# Nanobody design against an Arthrobacter DUF2958 domain-containing protein

Target sequence: MAYPTFPEINRDRRGYPFYGPELSDAPDLYGTEEVPAEEKLVYARYSLGESEWMIFETDKLTGEAFGFVVLNGDTEMAEMGYIDVMALEGAVTPFGSIIERDRNWTPKPFGEVDPRGR

Starting nanobody (VHH): EVQLQASGGGFVQPGGSLRLSCAASGADLSVDDVGWFRQAPGKEREFVSAIVKLGGNIHYYADSVKGRFTISRDNSKNTVYLQMNSLRAEDTATYYCAWAISISPNTYEIYWGQGTQVTVSS

Residues are numbered sequentially along each chain, without an antibody numbering scheme. The site on the target comprises a loop stretch (A91 to F95, S97 and I99), strand residues L48, S51 and W53, nearby loop residues G49, L71 and N72, and helical residues A87, L88 and G90. All structures and binding effects described here are computed, and none is measured.

In the starting design, target F95 lies against binder F37, A50, V52, A98 and A100, while target P94 meets binder D33, A100 and Y108. Binder Y60 hydrogen-bonds to target T93 and S97. Every mutation is in the binder, and each trial is compared with the current lead, initially the starting design.

## Around target P94 and F95

Trial 1, A50P, is predicted to impair binding. A50, at the start of CDR2, rests against target F95, whereas the proline variant cannot be placed reliably on the target. Proline removes a backbone NH and restricts the chain, which may distort the surface that receives the phenyl ring.

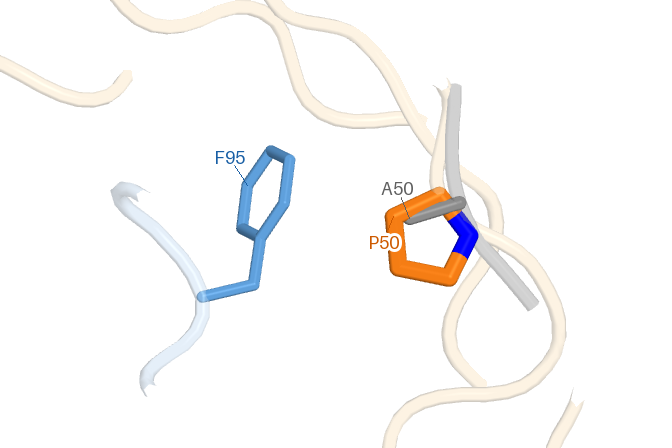
A50P beside target F95, with the old side chain in gray, the new one in orange and target residues in blue. Here and below, any dashes link polar atoms that lie close in one sampled model; a bond that most other predictions lack is treated as absent in the text.

Trial 2, V34N/P105R/Y108W, ranks better and becomes the current lead. In CDR3, Y108 contacts target P94, and tryptophan extends that contact to T93. Position 34 only grazes target F95 before and after, and position 105 has no lasting contact in either form. The broader aromatic ring is a plausible source of the gain, but no variant separates the three mutations.

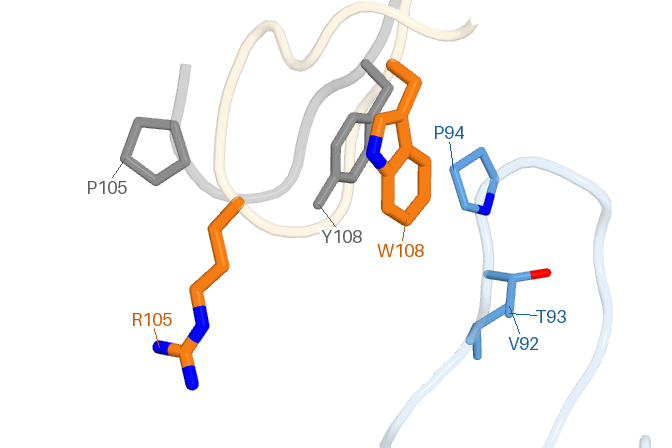
Y108W and P105R, shown with target V92, T93 and P94.

With A50W/I58D/W108L in trial 3, the design is far less likely to bind, by the model. The lead has A50 against target F95, I58 against target L48, S51, W53 and L71, and W108 over target T93 and P94. The variant has no dependable docked position. Crowding at 50, charge in a mostly nonpolar patch and loss of the indole could each contribute.

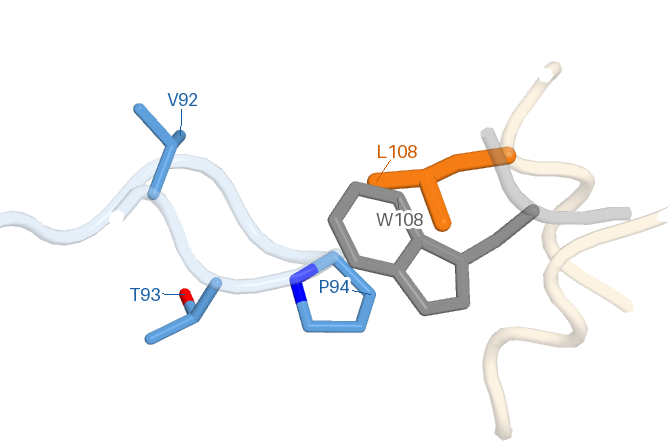
W108L laid onto the earlier design's pose, with target V92, T93 and P94.

## CDR2 and its neighbours

L54S, in trial 4, makes a much poorer predicted binder. L54 in CDR2 lies against target A91 and I99, and with serine the model no longer settles on a complex. Both partners are aliphatic, so a short, polar side chain probably gives up useful hydrophobic contact.

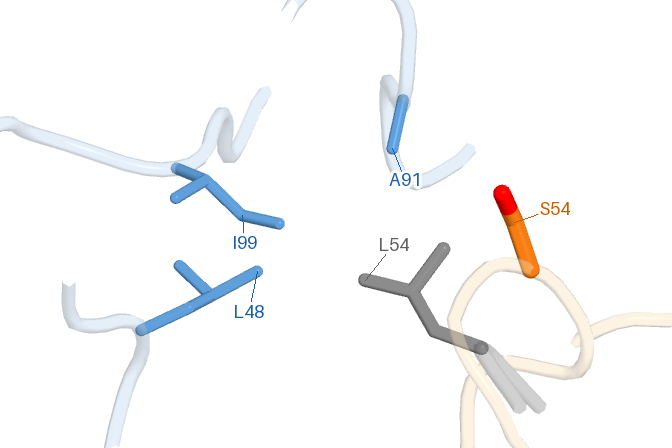
L54S with target L48, A91 and I99.

Trial 5 introduces D33K, and the modelled interaction gets much weaker. D33 in CDR1 sits against target P94, while the lysine variant's placement is uncertain. The aspartate has no salt bridge to the target, so the contacts do not fully explain the loss. Its length or charge may matter to the local loop structure.

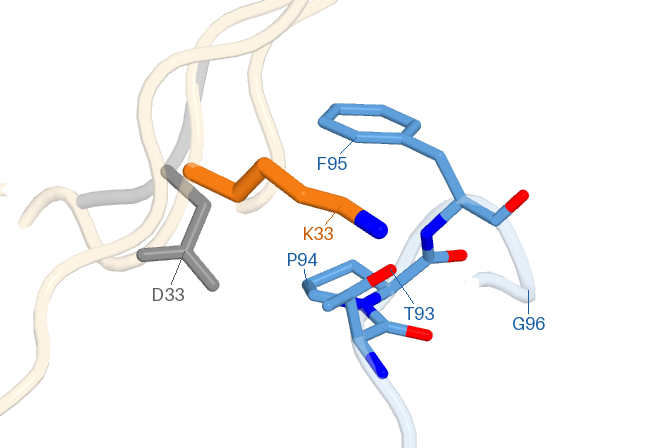
D33K laid onto the earlier design's pose, with target T93, P94, F95 and G96.

V52L ranks far worse in trial 6. V52 in CDR2 fits against target T93 and F95, and leucine leaves no trustworthy model of the complex. The side chain stays hydrophobic but gains a carbon and branches further from the backbone, which suggests that shape matters here as well as polarity.

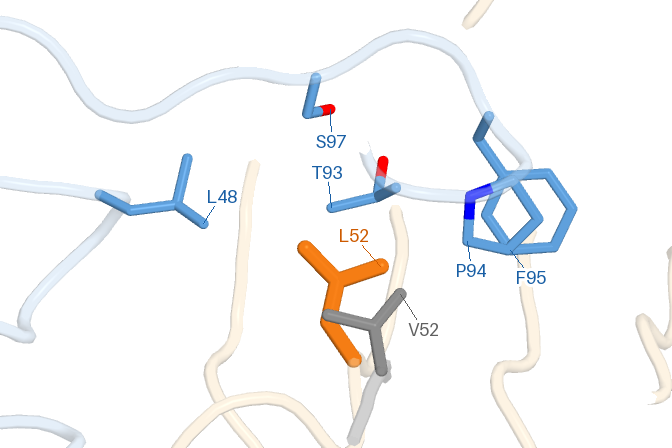
V52L with target L48, T93, P94, F95 and S97.

Trial 7 pairs I58L/A98Y and is predicted to impair binding severely. In the lead, I58 meets the target's strand residues and L71, and A98 at the base of CDR3 borders target F95. The variant finds no clear binding position. Tyrosine may take up the space that F95 needs, although the altered branching at 58 cannot be excluded.

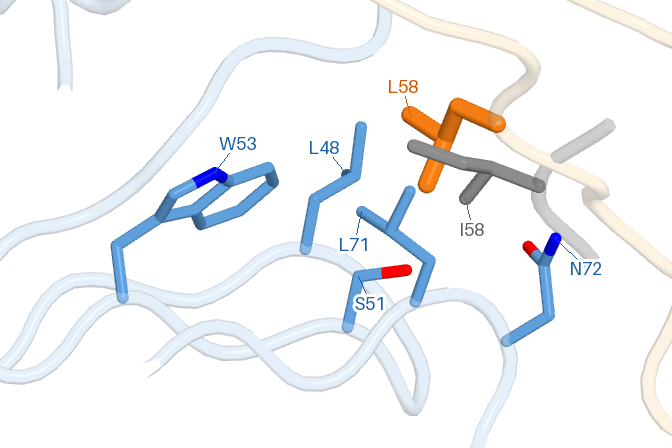
I58L with target L48, S51, W53, L71 and N72.

## The CDR2 tip and the target's helix and strands

In trial 8, G55F is predicted to improve binding, and it joins the current lead. Glycine only brushes target L71, whereas phenylalanine reaches target W53, A87, L88 and A91. The ring appears to cover a hydrophobic patch that glycine leaves open. Binder V52 loses its contact with target F95 and binder I58 loses target S51, but the new surface seems to outweigh those losses.

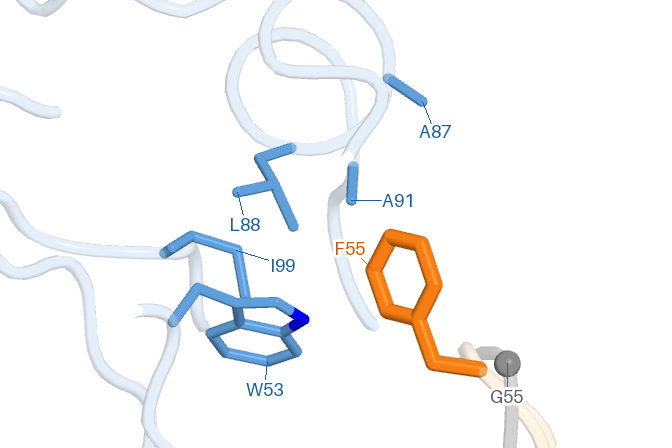
G55F with target W53, A87, L88, A91 and I99.

The modelled interaction gets weaker with N57Y/I58T/H59N in trial 9. Y57 keeps only a glancing contact with target N72, where N57 has a backbone hydrogen bond. T58 exchanges contact with target L48 and W53 for a hydrogen bond to target S51. N59 retains the backbone hydrogen bond to N72 and adds a backbone-to-backbone bond with target E50, but lacks histidine's close packing against N72.

Elsewhere, binder V52 regains target F95, and binder L54 shifts from target A91 to L48 and I99. The new polar bonds apparently do not repay what is lost, though the cost cannot be assigned to one mutation.

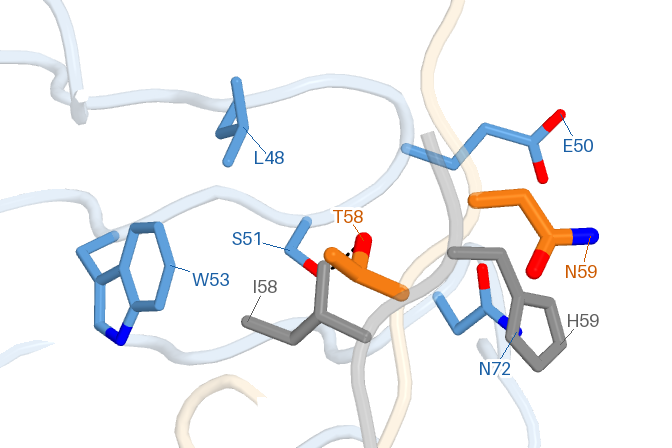
I58T and H59N with target L48, E50, S51, W53 and N72.

Trial 10, F55R/I110V, yields a far poorer predicted binder whose position on the target is unresolved. Arginine replaces the ring that covers target W53, A87, L88 and A91, where a charge would find no acidic partner. That seems the likelier cause, since I110 in CDR3 only skims target P94 and F95, but the mutations are not tested separately.

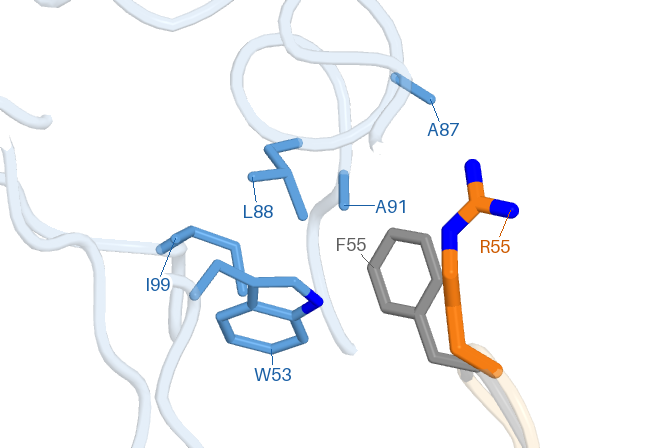
F55R laid onto the earlier design's pose, with target W53, A87, L88, A91 and I99.

## Along the target's A91 to F95 loop

D33N/A50I/L54A ranks far worse in trial 11. These binder positions meet target P94, F95 and A91 respectively in the lead, and no reliable complex emerges once they change. Alanine shortens position 54, as serine does in trial 4, while isoleucine may crowd F95. The effect of removing the charge at 33 remains unknown.

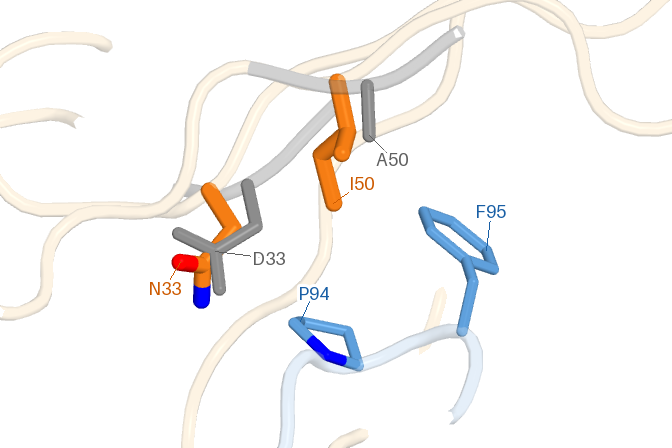
A50I and D33N with target P94 and F95.

For trial 12, G35V/W108T, the model finds binding much less likely and gives no secure placement. G35 in CDR1 lies at the edge of target F95, and W108 spans target V92, T93 and P94 in the current lead. Threonine probably cannot cover that stretch, and valine may intrude on the space around F95. Either could explain the result.

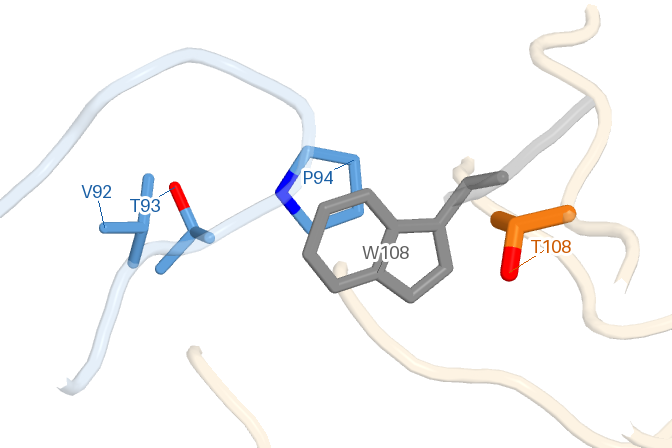
W108T with target V92, T93 and P94.

Trial 13 combines G35D/L54G/I110A, and the modelled interaction weakens sharply, leaving the docking uncertain. Glycine removes the side chain that meets target A91. Aspartate brings a charge near target F95, and alanine shortens a residue in light contact with P94 and F95. The result is consistent with a need for leucine's bulk at 54, although only L54S tests that position alone.

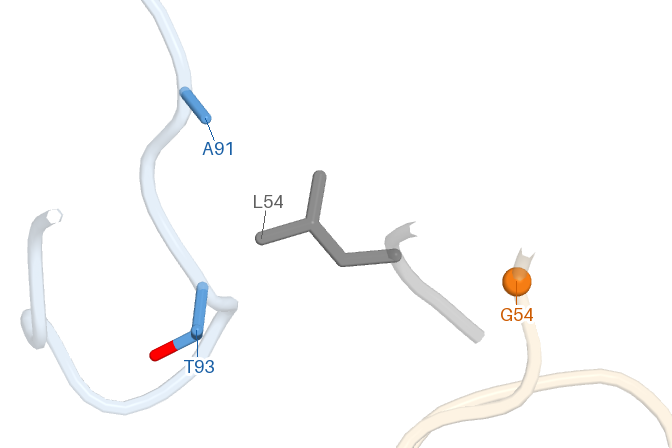
L54G laid onto the earlier design's pose, with target A91 and T93.

## The loop margins and the base of CDR3

S104A, in trial 14, leaves predicted binding about the same and is not carried forward. Neither serine nor alanine at this CDR3 position makes sustained contact with the target, so the hydroxyl appears to contribute little to the interface.

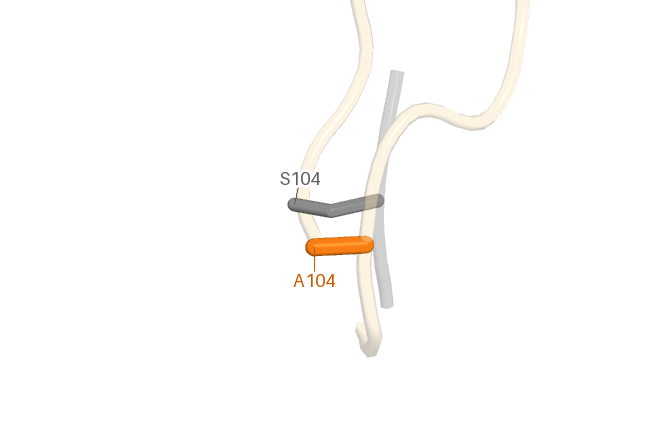
S104A, with no target residue close enough to be drawn.

Trial 15, K53N/N57S, gives a better predicted binder, and both mutations enter the current lead. Binder position 53 makes no persistent target contact before or after, and S57 preserves the backbone hydrogen bond to target N72. The gains appear nearby, where binder F55 reaches target I99 and binder I58 regains target L71. CDR2 may be settling more closely against the target, but neither mutation can be credited alone.

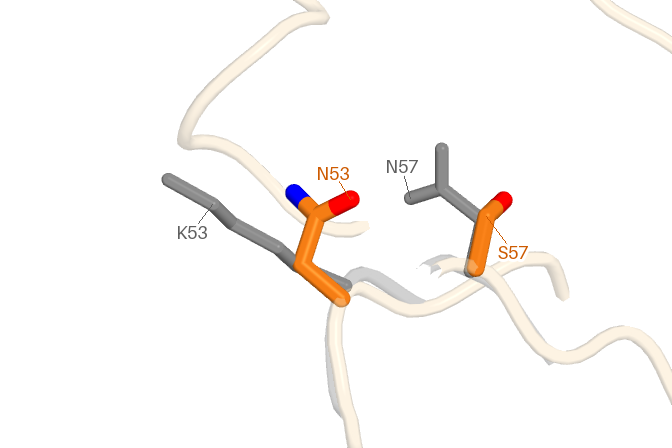
N57S and K53N, with no target residue close enough to be drawn.

A100I ranks far worse in trial 16. A100 in CDR3 sits against target P94, and with isoleucine the model cannot dock the nanobody convincingly. A methyl group seems to suit this space, while a larger branched side chain may push the target loop away.

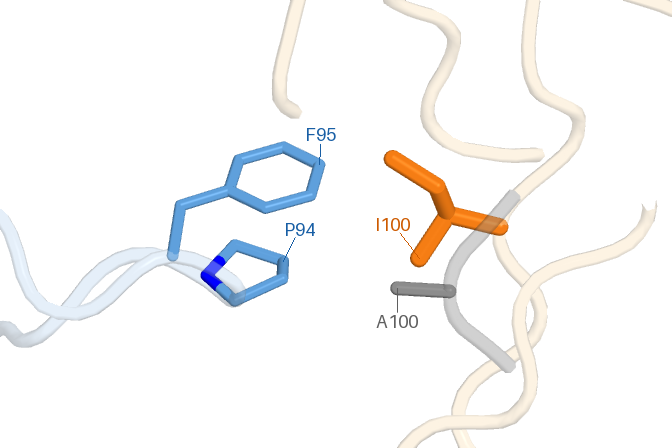
A100I with target P94 and F95.

## The resulting design

The best design overall is the lead from trial 15, carrying V34N/K53N/G55F/N57S/P105R/Y108W. It is a far better predicted binder than the starting nanobody, and its interface is modelled with confidence.

Final sequence: EVQLQASGGGFVQPGGSLRLSCAASGADLSVDDNGWFRQAPGKEREFVSAIVNLFGSIHYYADSVKGRFTISRDNSKNTVYLQMNSLRAEDTATYYCAWAISISRNTWEIYWGQGTQVTVSS

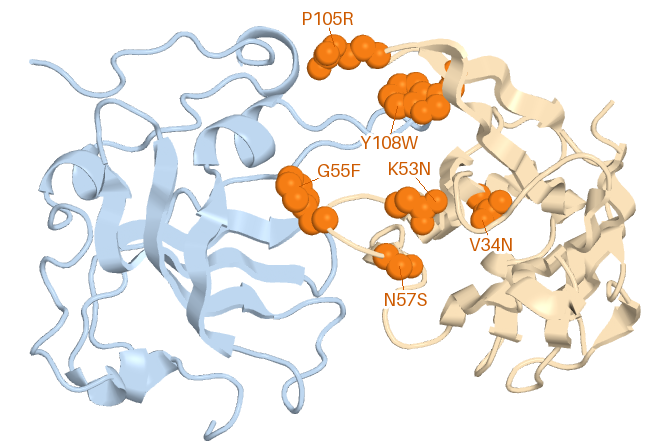
The whole final complex, with the target in pale blue, the binder in pale orange and side chains that differ from the start as orange spheres.

## What this target wants from a binder

The predictions favor a close-fitting pocket for target P94 and F95. Binder F37, F47, A50 and A98 surround F95, while D33 and A100 meet P94 and V52 meets the adjacent T93. Keep the small residues small and retain valine at 52. A50P, D33K, V52L and A100I each impair predicted binding alone. The case against enlarging G35 or A98 rests only on combined mutations.

Beyond this pocket, the model favors broad hydrophobic coverage. Phenylalanine at 55, against target W53, A87, L88, A91 and I99, is the only improvement isolated to one mutation. Leucine at 54 covers target A91, isoleucine at 58 meets target W53 and L71, and tryptophan at 108 lies over target T93 and P94. Avoid short or charged replacements at these positions, bearing in mind that most were tried alongside other changes.

The favored design also keeps backbone hydrogen bonds from positions 57 and 59 to target N72, and the bonds from framework Y60 to target T93 and S97, although Y60 itself is untested. The predictions give no support to trading hydrophobic contact at 58 for extra hydrogen bonds.